# Mutating a minibinder against a Burkholderiales fructose-2,6-bisphosphatase

Target sequence: MAAGDAVLADALHVWRHPKAMGSAGRCIGHTDLPVDRRKAKRVARRIQAFARRQGLARRVWTSDLQRSRAVGRWLARWGWRHTVLRDLRESDFGGWDGQLWADIPVAEIDAWARDLTHTRPGGGESVAMLLQRVTRIRQALPPQALVVSHGGWMSAARWLDGQGEPGAASEAPAASAGPQAAHWPPAPRHGQRWSLRGDGEV

Starting binder: MSKKEKENKEKKDEIIEEARKEMNEIFGKNPILGYYIFDEFVDEIDELDDIDDEKVNKLKEEFLEKLEKYLKRKKK

The predicted pose of the binder on its target:
Amino acid sequence: MAAGDAVLADALHVWRHPKAMGSAGRCIGHTDLPVDRRKAKRVARRIQAFARRQGLARRVWTSDLQRSRAVGRWLARWGWRHTVLRDLRESDFGGWDGQLWADIPVAEIDAWARDLTHTRPGGGESVAMLLQRVTRIRQALPPQALVVSHGGWMSAARWLDGQGEPGAASEAPAASAGPQAAHWPPAPRHGQRWSLRGDGEV
Amino acid sequence: MSKKEKENKEKKDEIIEEARKEMNEIFGKNPILGYYIFDEFVDEIDELDDIDDEKVNKLKEEFLEKLEKYLKRKKK
């Protein structure tokens, strides 16, 4: 289905990694949890099938975290070119990393929601910092790149796409204003693909 | 994908979309804490081998209970 968005010439095709082992209920940023080999294989098969259907090159970019990289390693075993990029990582959650969400004080989470753009969750990476990183890496990826990344990264990329969508300008904050919790896109499901806008040359 | 696998996927998608709408009605457009609760619910539904009304209802009850606890904490 042609959606009439940036999916055509300069799109990036990004999958959220499979769920990591031991991640249930936890805030996982840079904590490098392993992933079930079968779950990683399943995502790799989806990527391969998608690339075949779209006539795309057999090349994948992943973060260096196991839950992402494991998908790329399956594809590499099948002859794909696999490139690992640190800038595809999930947000750095600092001291929150690895904790159960339920154990993080509600006041700290509420403070983050009140100033989503500048608050550094756990002392880690603010959304502003994440957006800068996403912008930078999107410029480095070629059009139609096949990418395995993380929930926060994908939400940030979708937010950036929303800045240019029809109707968003009437409700969007000023160009210099950062994202607010009310407009932050929810993450995709594990293993789900979003086709997002890229900045690569055609 | 078999016919049964396709039907299960469609049922899971419907359950998840309904839960997303319910969460959004509760939290409006300020859902940060709700999203981790929702993300866990989605994972639990997605990992079911077969759709079973009792299992789904139990997961929905747990999901709503966690949201209710969050709302009580937020009001304090």

The site on this fructose-2,6-bisphosphatase has a positively charged side (Arg16, Lys19, Lys39, Arg189) and a hydrophobic side (Trp101, Val106, Ile109, Leu116, Trp184). The 76-residue binder has three helices and meets the site mainly through the second. All structures and effects below come from computation and remain unverified by experiment.

Every mutation is in the binder, and each mutant is compared with the parent sequence, the best design so far.

## The second helix and its neighbours

Arg20 to Met, Ile32 to Leu and Glu47 to Trp: good idea or bad idea?

Prediction: Bad idea; modelled binding drops sharply. Leu32 keeps the target's Trp112 and Leu116 but misses its Ala181 and Trp184. Trp47 trades a salt bridge to target Lys39 for packing, while Met20 makes no lasting contact. The binder's Glu40 and Asp43 also lose their salt bridges to target Lys19. Both sides of the site suffer, and no single mutation can be blamed.

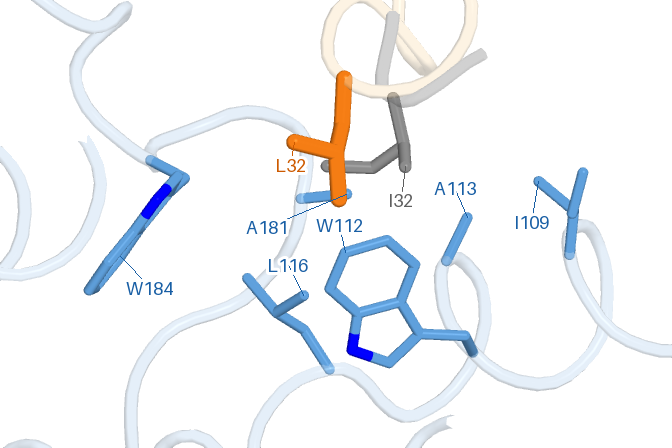
Ile32 to Leu near target Trp112, Leu116, Ala181 and Trp184, with the old side chain gray, the new one orange and target residues blue. Each close-up shows one of several predicted models, with close polar atoms joined by dashes; the text goes by what most predictions agree on, which may be fewer bonds.

Judge the Tyr36 to His mutant: does binding drop?

Prediction: No, it is expected to climb. Either ring rests against target Trp101, but now the binder's Leu33 reaches target Ala113 and its Tyr35 hydrogen-bonds to the backbone of target Trp184. The smaller ring may let the helix settle better. His36 joins the parent sequence.

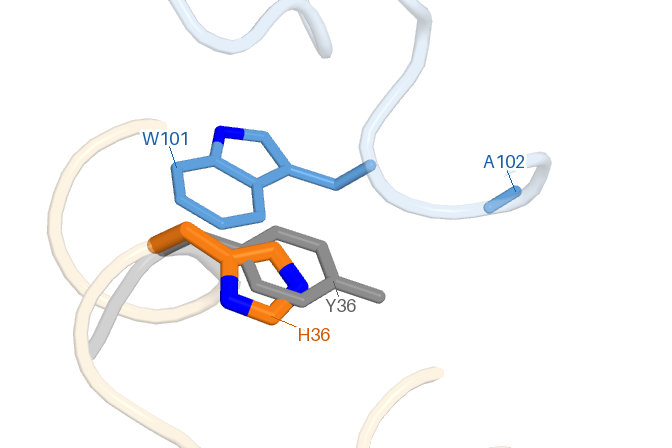
Tyr36 to His beside target Trp101 and Ala102.

How do Lys12 to Arg, Asp39 to Ala and Asp43 to Val affect recognition of the target?

Prediction: Recognition suffers badly, and the model cannot place the binder reliably. Lys12 only grazed target Arg189, but Asp39 paired with target Arg16, and Asp43 with target Lys19 and His190. Stripping acids from this basic surface is a plausible cause, though their separate effects are hidden.

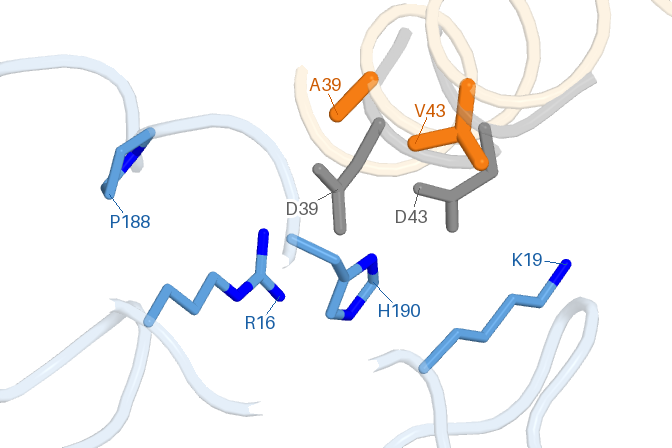
Asp43 to Val and Asp39 to Ala near target Arg16, Lys19 and His190.

Is combining Asp46 to Asn, Glu47 to Tyr and Tyr70 to Leu a good idea?

Prediction: No; computed binding drops. Neutral Asn46 and Tyr47 give up salt bridges to target Arg189 and Lys39, with Tyr47 leaning on target Lys19 instead. Leu70 loses the tyrosine's contact with target Ile109. The missing charge pairs may explain the decline.

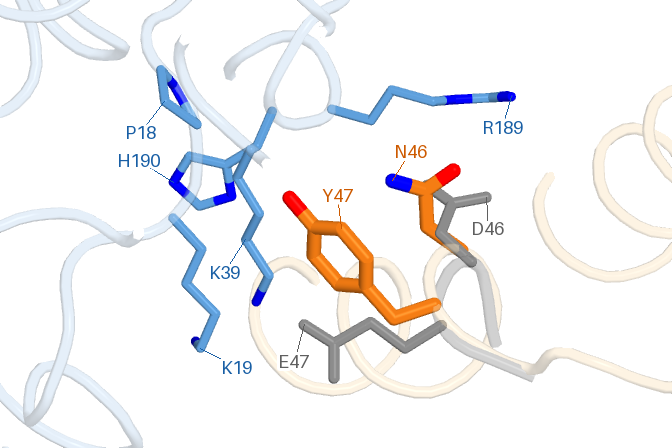
Glu47 to Tyr and Asp46 to Asn near target Lys19, Lys39 and Arg189.

## Around the target's Trp101, Lys19 and Arg16

Does binding drop with Ile16 to Glu, His36 to Val and Arg73 to Trp?

Prediction: Yes, modelled binding falls steeply. Glu16 gains a salt bridge to target Arg189, but the binder's Lys9 now lies near that same positive charge. Val36 still touches target Trp101, though without a ring. Trp73 loses the arginine's packing on target Val106 and its hydrogen bonds to the nearby backbone. The new salt bridge apparently cannot compensate.

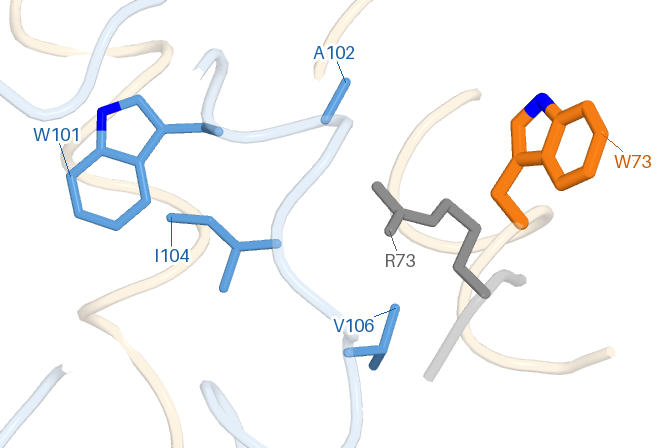
Arg73 to Trp near target Ala102, Ile104 and Val106.

What do Pro31 to Lys, Asp43 to Ala and Glu47 to Asp do for recognition?

Prediction: Recognition improves in the model. Lys31 hydrogen-bonds to the backbone of target Ala182, where proline only packed. Asp47 keeps the salt bridge to target Lys39. Ala43 still touches target Lys19 but gives up the aspartate's polar contacts, and the binder's Arg73 loses its backbone hydrogen bonds, so those are evidently dispensable here. The credit cannot be divided, and all three mutations enter the parent sequence.

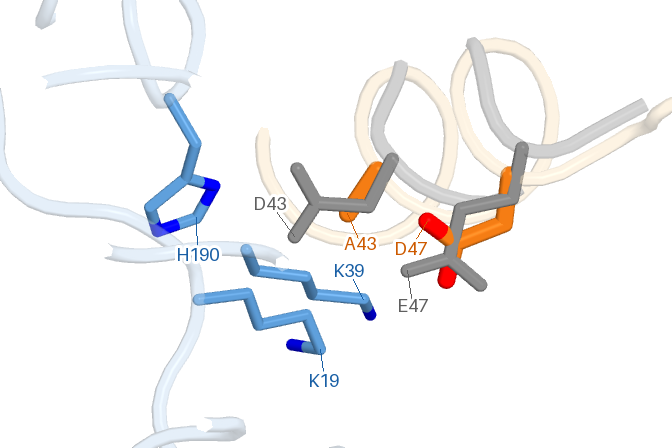
Asp43 to Ala and Glu47 to Asp near target Lys19, Lys39 and His190.

Glu40 to Lys, Ala43 to Leu and Lys74 to Glu: good or bad for binding?

Prediction: Very bad; no dependable complex is predicted. Glu40 paired with target Lys19 and Lys74 lay against target Asp110, so both reversals could bring like charges together. Leu43 also adds bulk beside that lysine. Any of these could contribute.

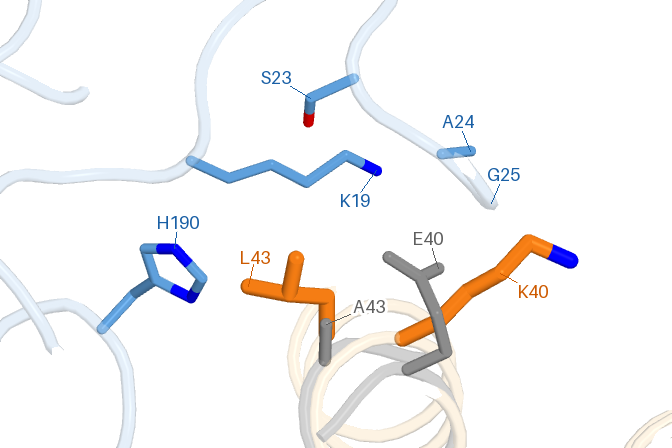
Glu40 to Lys and Ala43 to Leu near target Lys19, Ala24 and His190.

Judge Leu33 to Trp: does binding weaken?

Prediction: No, it is expected to hold steady. Leucine touches target Ile109 and Ala113, whereas tryptophan covers target Val106, Ile109 and Asp110. This patch seems to accept a larger hydrophobic group without rewarding it. The parent sequence keeps Leu33.

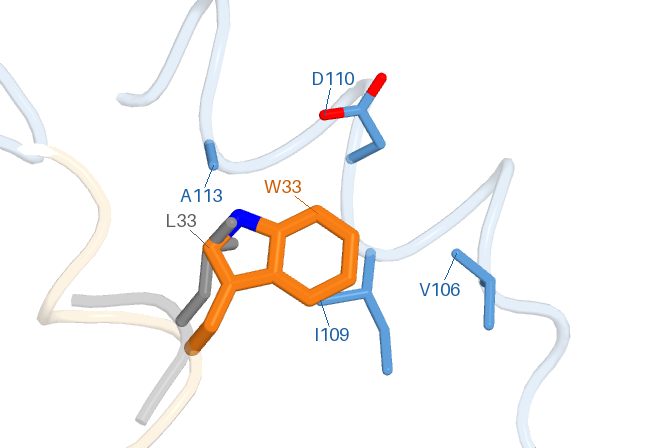
Leu33 to Trp against target Val106, Ile109, Asp110 and Ala113.

How is recognition affected by Arg20 to Glu, Asp39 to Glu and Asp52 to Asn?

Prediction: Modelled recognition suffers greatly. Positions 20 and 52 have no stable target contact before or after, and Glu39 still pairs with target Arg16. Yet the binder's Lys31 loses its hydrogen bond to target Ala182, and its Tyr35 switches backbone partner from target Trp184 to Ala187. The longer acid might shift the helix, but the other mutations could also be responsible.

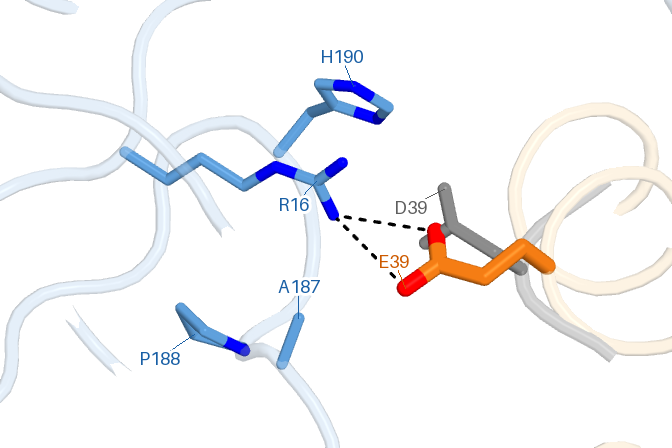
Asp39 to Glu near target Arg16, Ala187 and His190.

## Across the three helices

Is Phe63 to Tyr a good idea or a bad one?

Prediction: Neither, really; computed binding holds steady. Neither ring at this third-helix position engages the target, so the added hydroxyl gains no partner there. Phe63 stays.

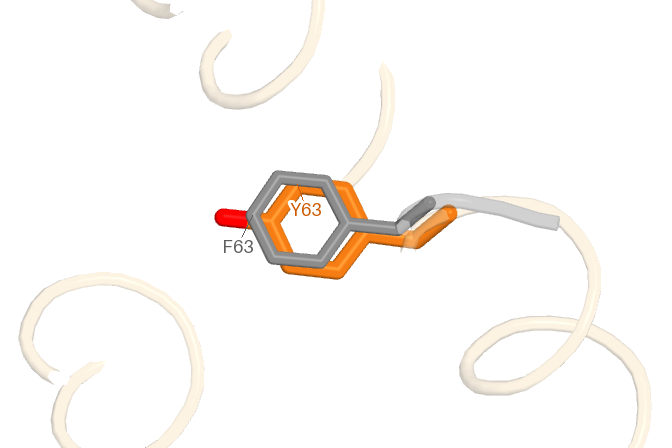
Phe63 to Tyr, with no target residue near enough to show.

Does binding fall with Arg20 to Leu?

Prediction: No, it looks about the same in the model. Neither side chain holds on to the target from this spot in the first helix. Elsewhere, the binder's Leu33 slips off target Ile109 and its Arg73 regains backbone hydrogen bonds, with no net benefit. Arg20 stays.

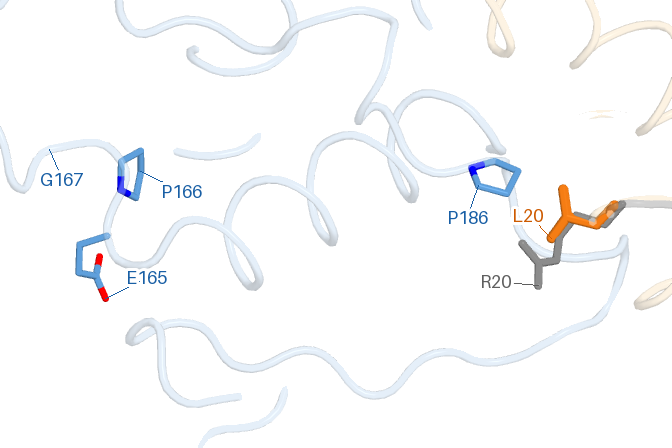
Arg20 to Leu near target Glu165, Pro166 and Pro186.

What does Ala43 to Leu alone do to recognition?

Prediction: Recognition suffers severely, and the model finds no convincing placement. Alanine sits against target Lys19, and aspartate also fitted there by pairing with the charge. Leucine probably crowds this polar spot while offering nothing in return. It could by itself account for the earlier triple mutant containing it.

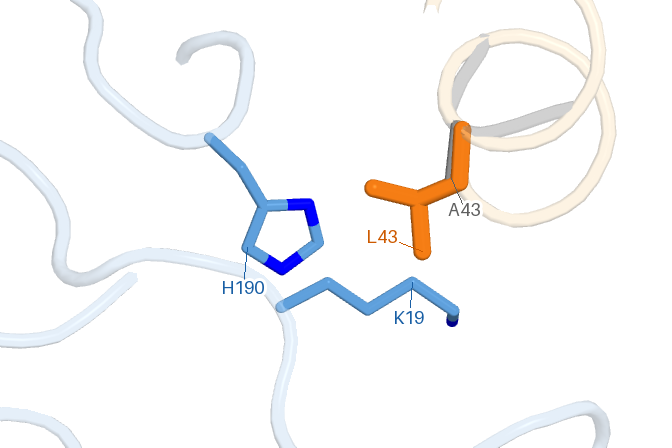
Ala43 to Leu, laid onto the earlier design's pose, beside target Lys19 and His190.

Glu61 to Lys: helpful or harmful?

Prediction: Neither; expected binding barely moves. This third-helix position makes no lasting contact with either charge, which probably explains why the reversal is tolerated. Glu61 stays.

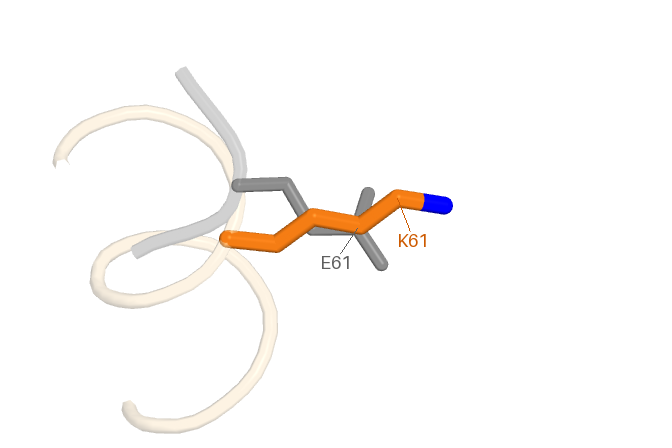
Glu61 to Lys, with no target residue within drawing range.

## The target's Trp184 loop and nearby surfaces

Judge Lys31 to Tyr: does binding drop?

Prediction: Yes, modelled binding drops. Tyrosine loses the hydrogen bond to the backbone of target Ala182 and finds no replacement. The binder's Ile32 and Tyr35 also come away from target Trp184, suggesting that Lys31 helps seat this end of the helix against the loop.

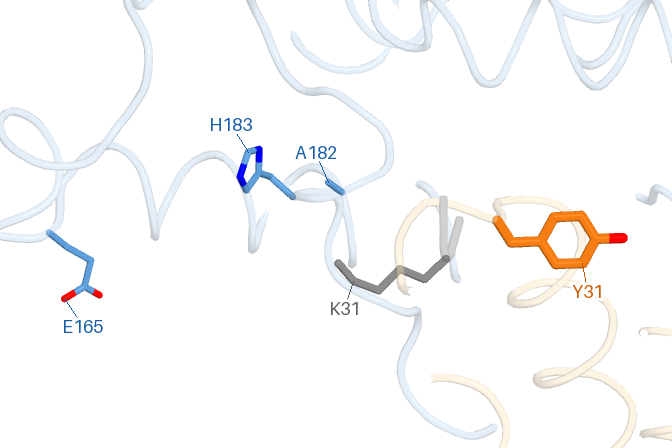
Lys31 to Tyr near target Glu165, Ala182 and His183.

How does recognition respond when His36 goes back to Tyr?

Prediction: Computed recognition suffers heavily. Tyrosine still meets target Trp101, but the binder's Tyr35 loses its hydrogen bond to target Trp184 and its packing there and on target Pro185. This mirrors the earlier swap and supports the inference that the residue at 36 governs how its neighbour meets the loop.

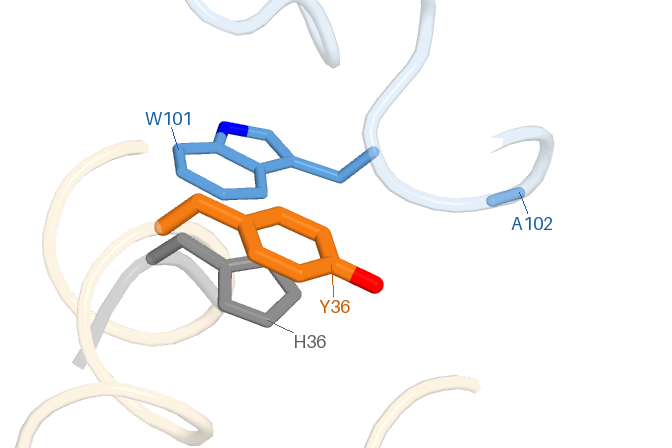
His36 to Tyr beside target Trp101 and Ala102.

Lys29 to Asp, Leu33 to Trp and Ala43 to Asp: good idea or bad?

Prediction: Neither; modelled binding is level. Asp29, in a binder loop, gains a hydrogen bond to the backbone of target Ala168 but approaches the like-charged target Glu171. Trp33 again spreads over target Val106, Ile109 and Asp110. Asp43 recovers its links to target Lys19 and His190, while the binder's Glu40 loses its own to that lysine. Gains and losses may cancel, and the parent sequence is unchanged.

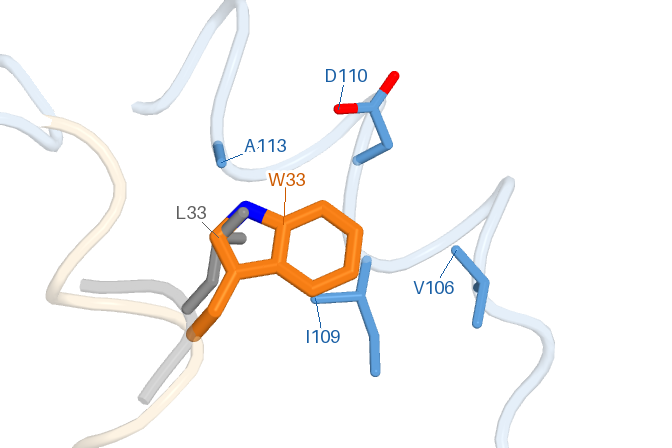
Leu33 to Trp near target Val106, Ile109, Asp110 and Ala113.

Does Tyr70 to Ala reduce binding?

Prediction: No, it is expected to hold. Alanine forfeits packing on target Val106 and a hydrogen bond to target Asp110, while the binder's Arg73 picks up hydrogen bonds to the backbone of target Ala102 and Ile104. The third helix seems to have interchangeable ways of resting here. Tyr70 stays.

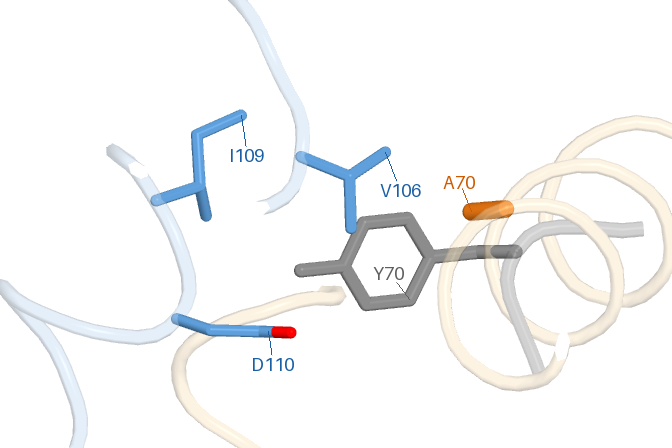
Tyr70 to Ala near target Val106, Ile109 and Asp110.

What becomes of recognition with Arg20 to Leu, His36 to Val and Glu40 to Leu?

Prediction: Modelled recognition suffers sharply. Leu40 abandons the salt bridge to target Lys19 and packs against target Gly25 and Trp101. Val36 keeps touching that tryptophan, but the binder's Lys31 and Tyr35 lose their hydrogen bonds to the target loop. Leu20 was harmless alone, so suspicion falls on positions 36 and 40.

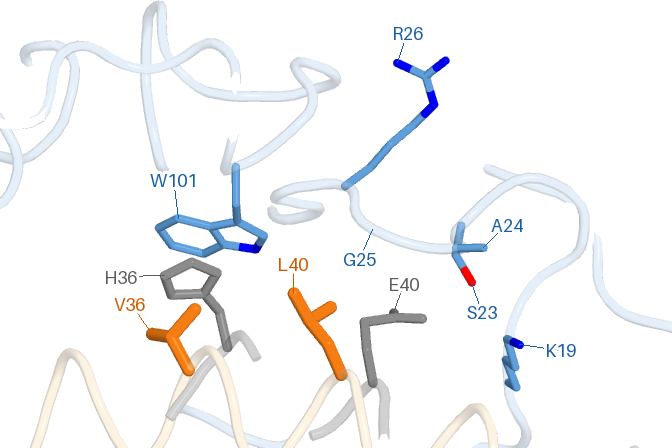
Glu40 to Leu and His36 to Val near target Lys19, Gly25 and Trp101.

## What the target wants

The best design carries Pro31 to Lys, Tyr36 to His, Asp43 to Ala and Glu47 to Asp. It is predicted to bind far better than the starting binder, with a confidently modelled interface.

Final binder: MSKKEKENKEKKDEIIEEARKEMNEIFGKNKILGYHIFDEFVAEIDDLDDIDDEKVNKLKEEFLEKLEKYLKRKKK

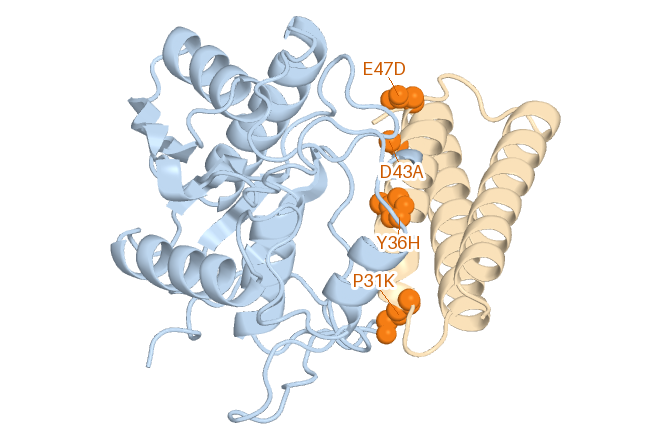
The final complex, with the target pale blue, the binder pale orange and side chains that differ from the start as orange spheres.

The predictions favor an interface carried by the second helix. At one end, the binder's Lys31, Ile32 and Tyr35 hold the target loop from Ala181 to Pro186, and every mutant that loses the Tyr35 hydrogen bond to target Trp184 fares worse. Position 33 suits a hydrophobic side chain, leucine or tryptophan, near target Ile109. Position 36 favors histidine against target Trp101.

Along the basic side, the predictions favor acids: the binder's Asp39 for target Arg16, Glu40 for Lys19, Asp13 and Asp46 for Arg189, and Asp47 for Lys39. None was mutated alone, so their individual worth is uncertain. Position 43 accepts alanine or aspartate, while positions 20, 61, 63 and 70 tolerate the single mutations tried.

The clearest things to avoid are leucine at 43 and tyrosine at 31 or 36. Valine at 36 or 43 and loss of the acid at 39, 40, 46 or 47 also look risky, though that evidence comes only from combined mutations.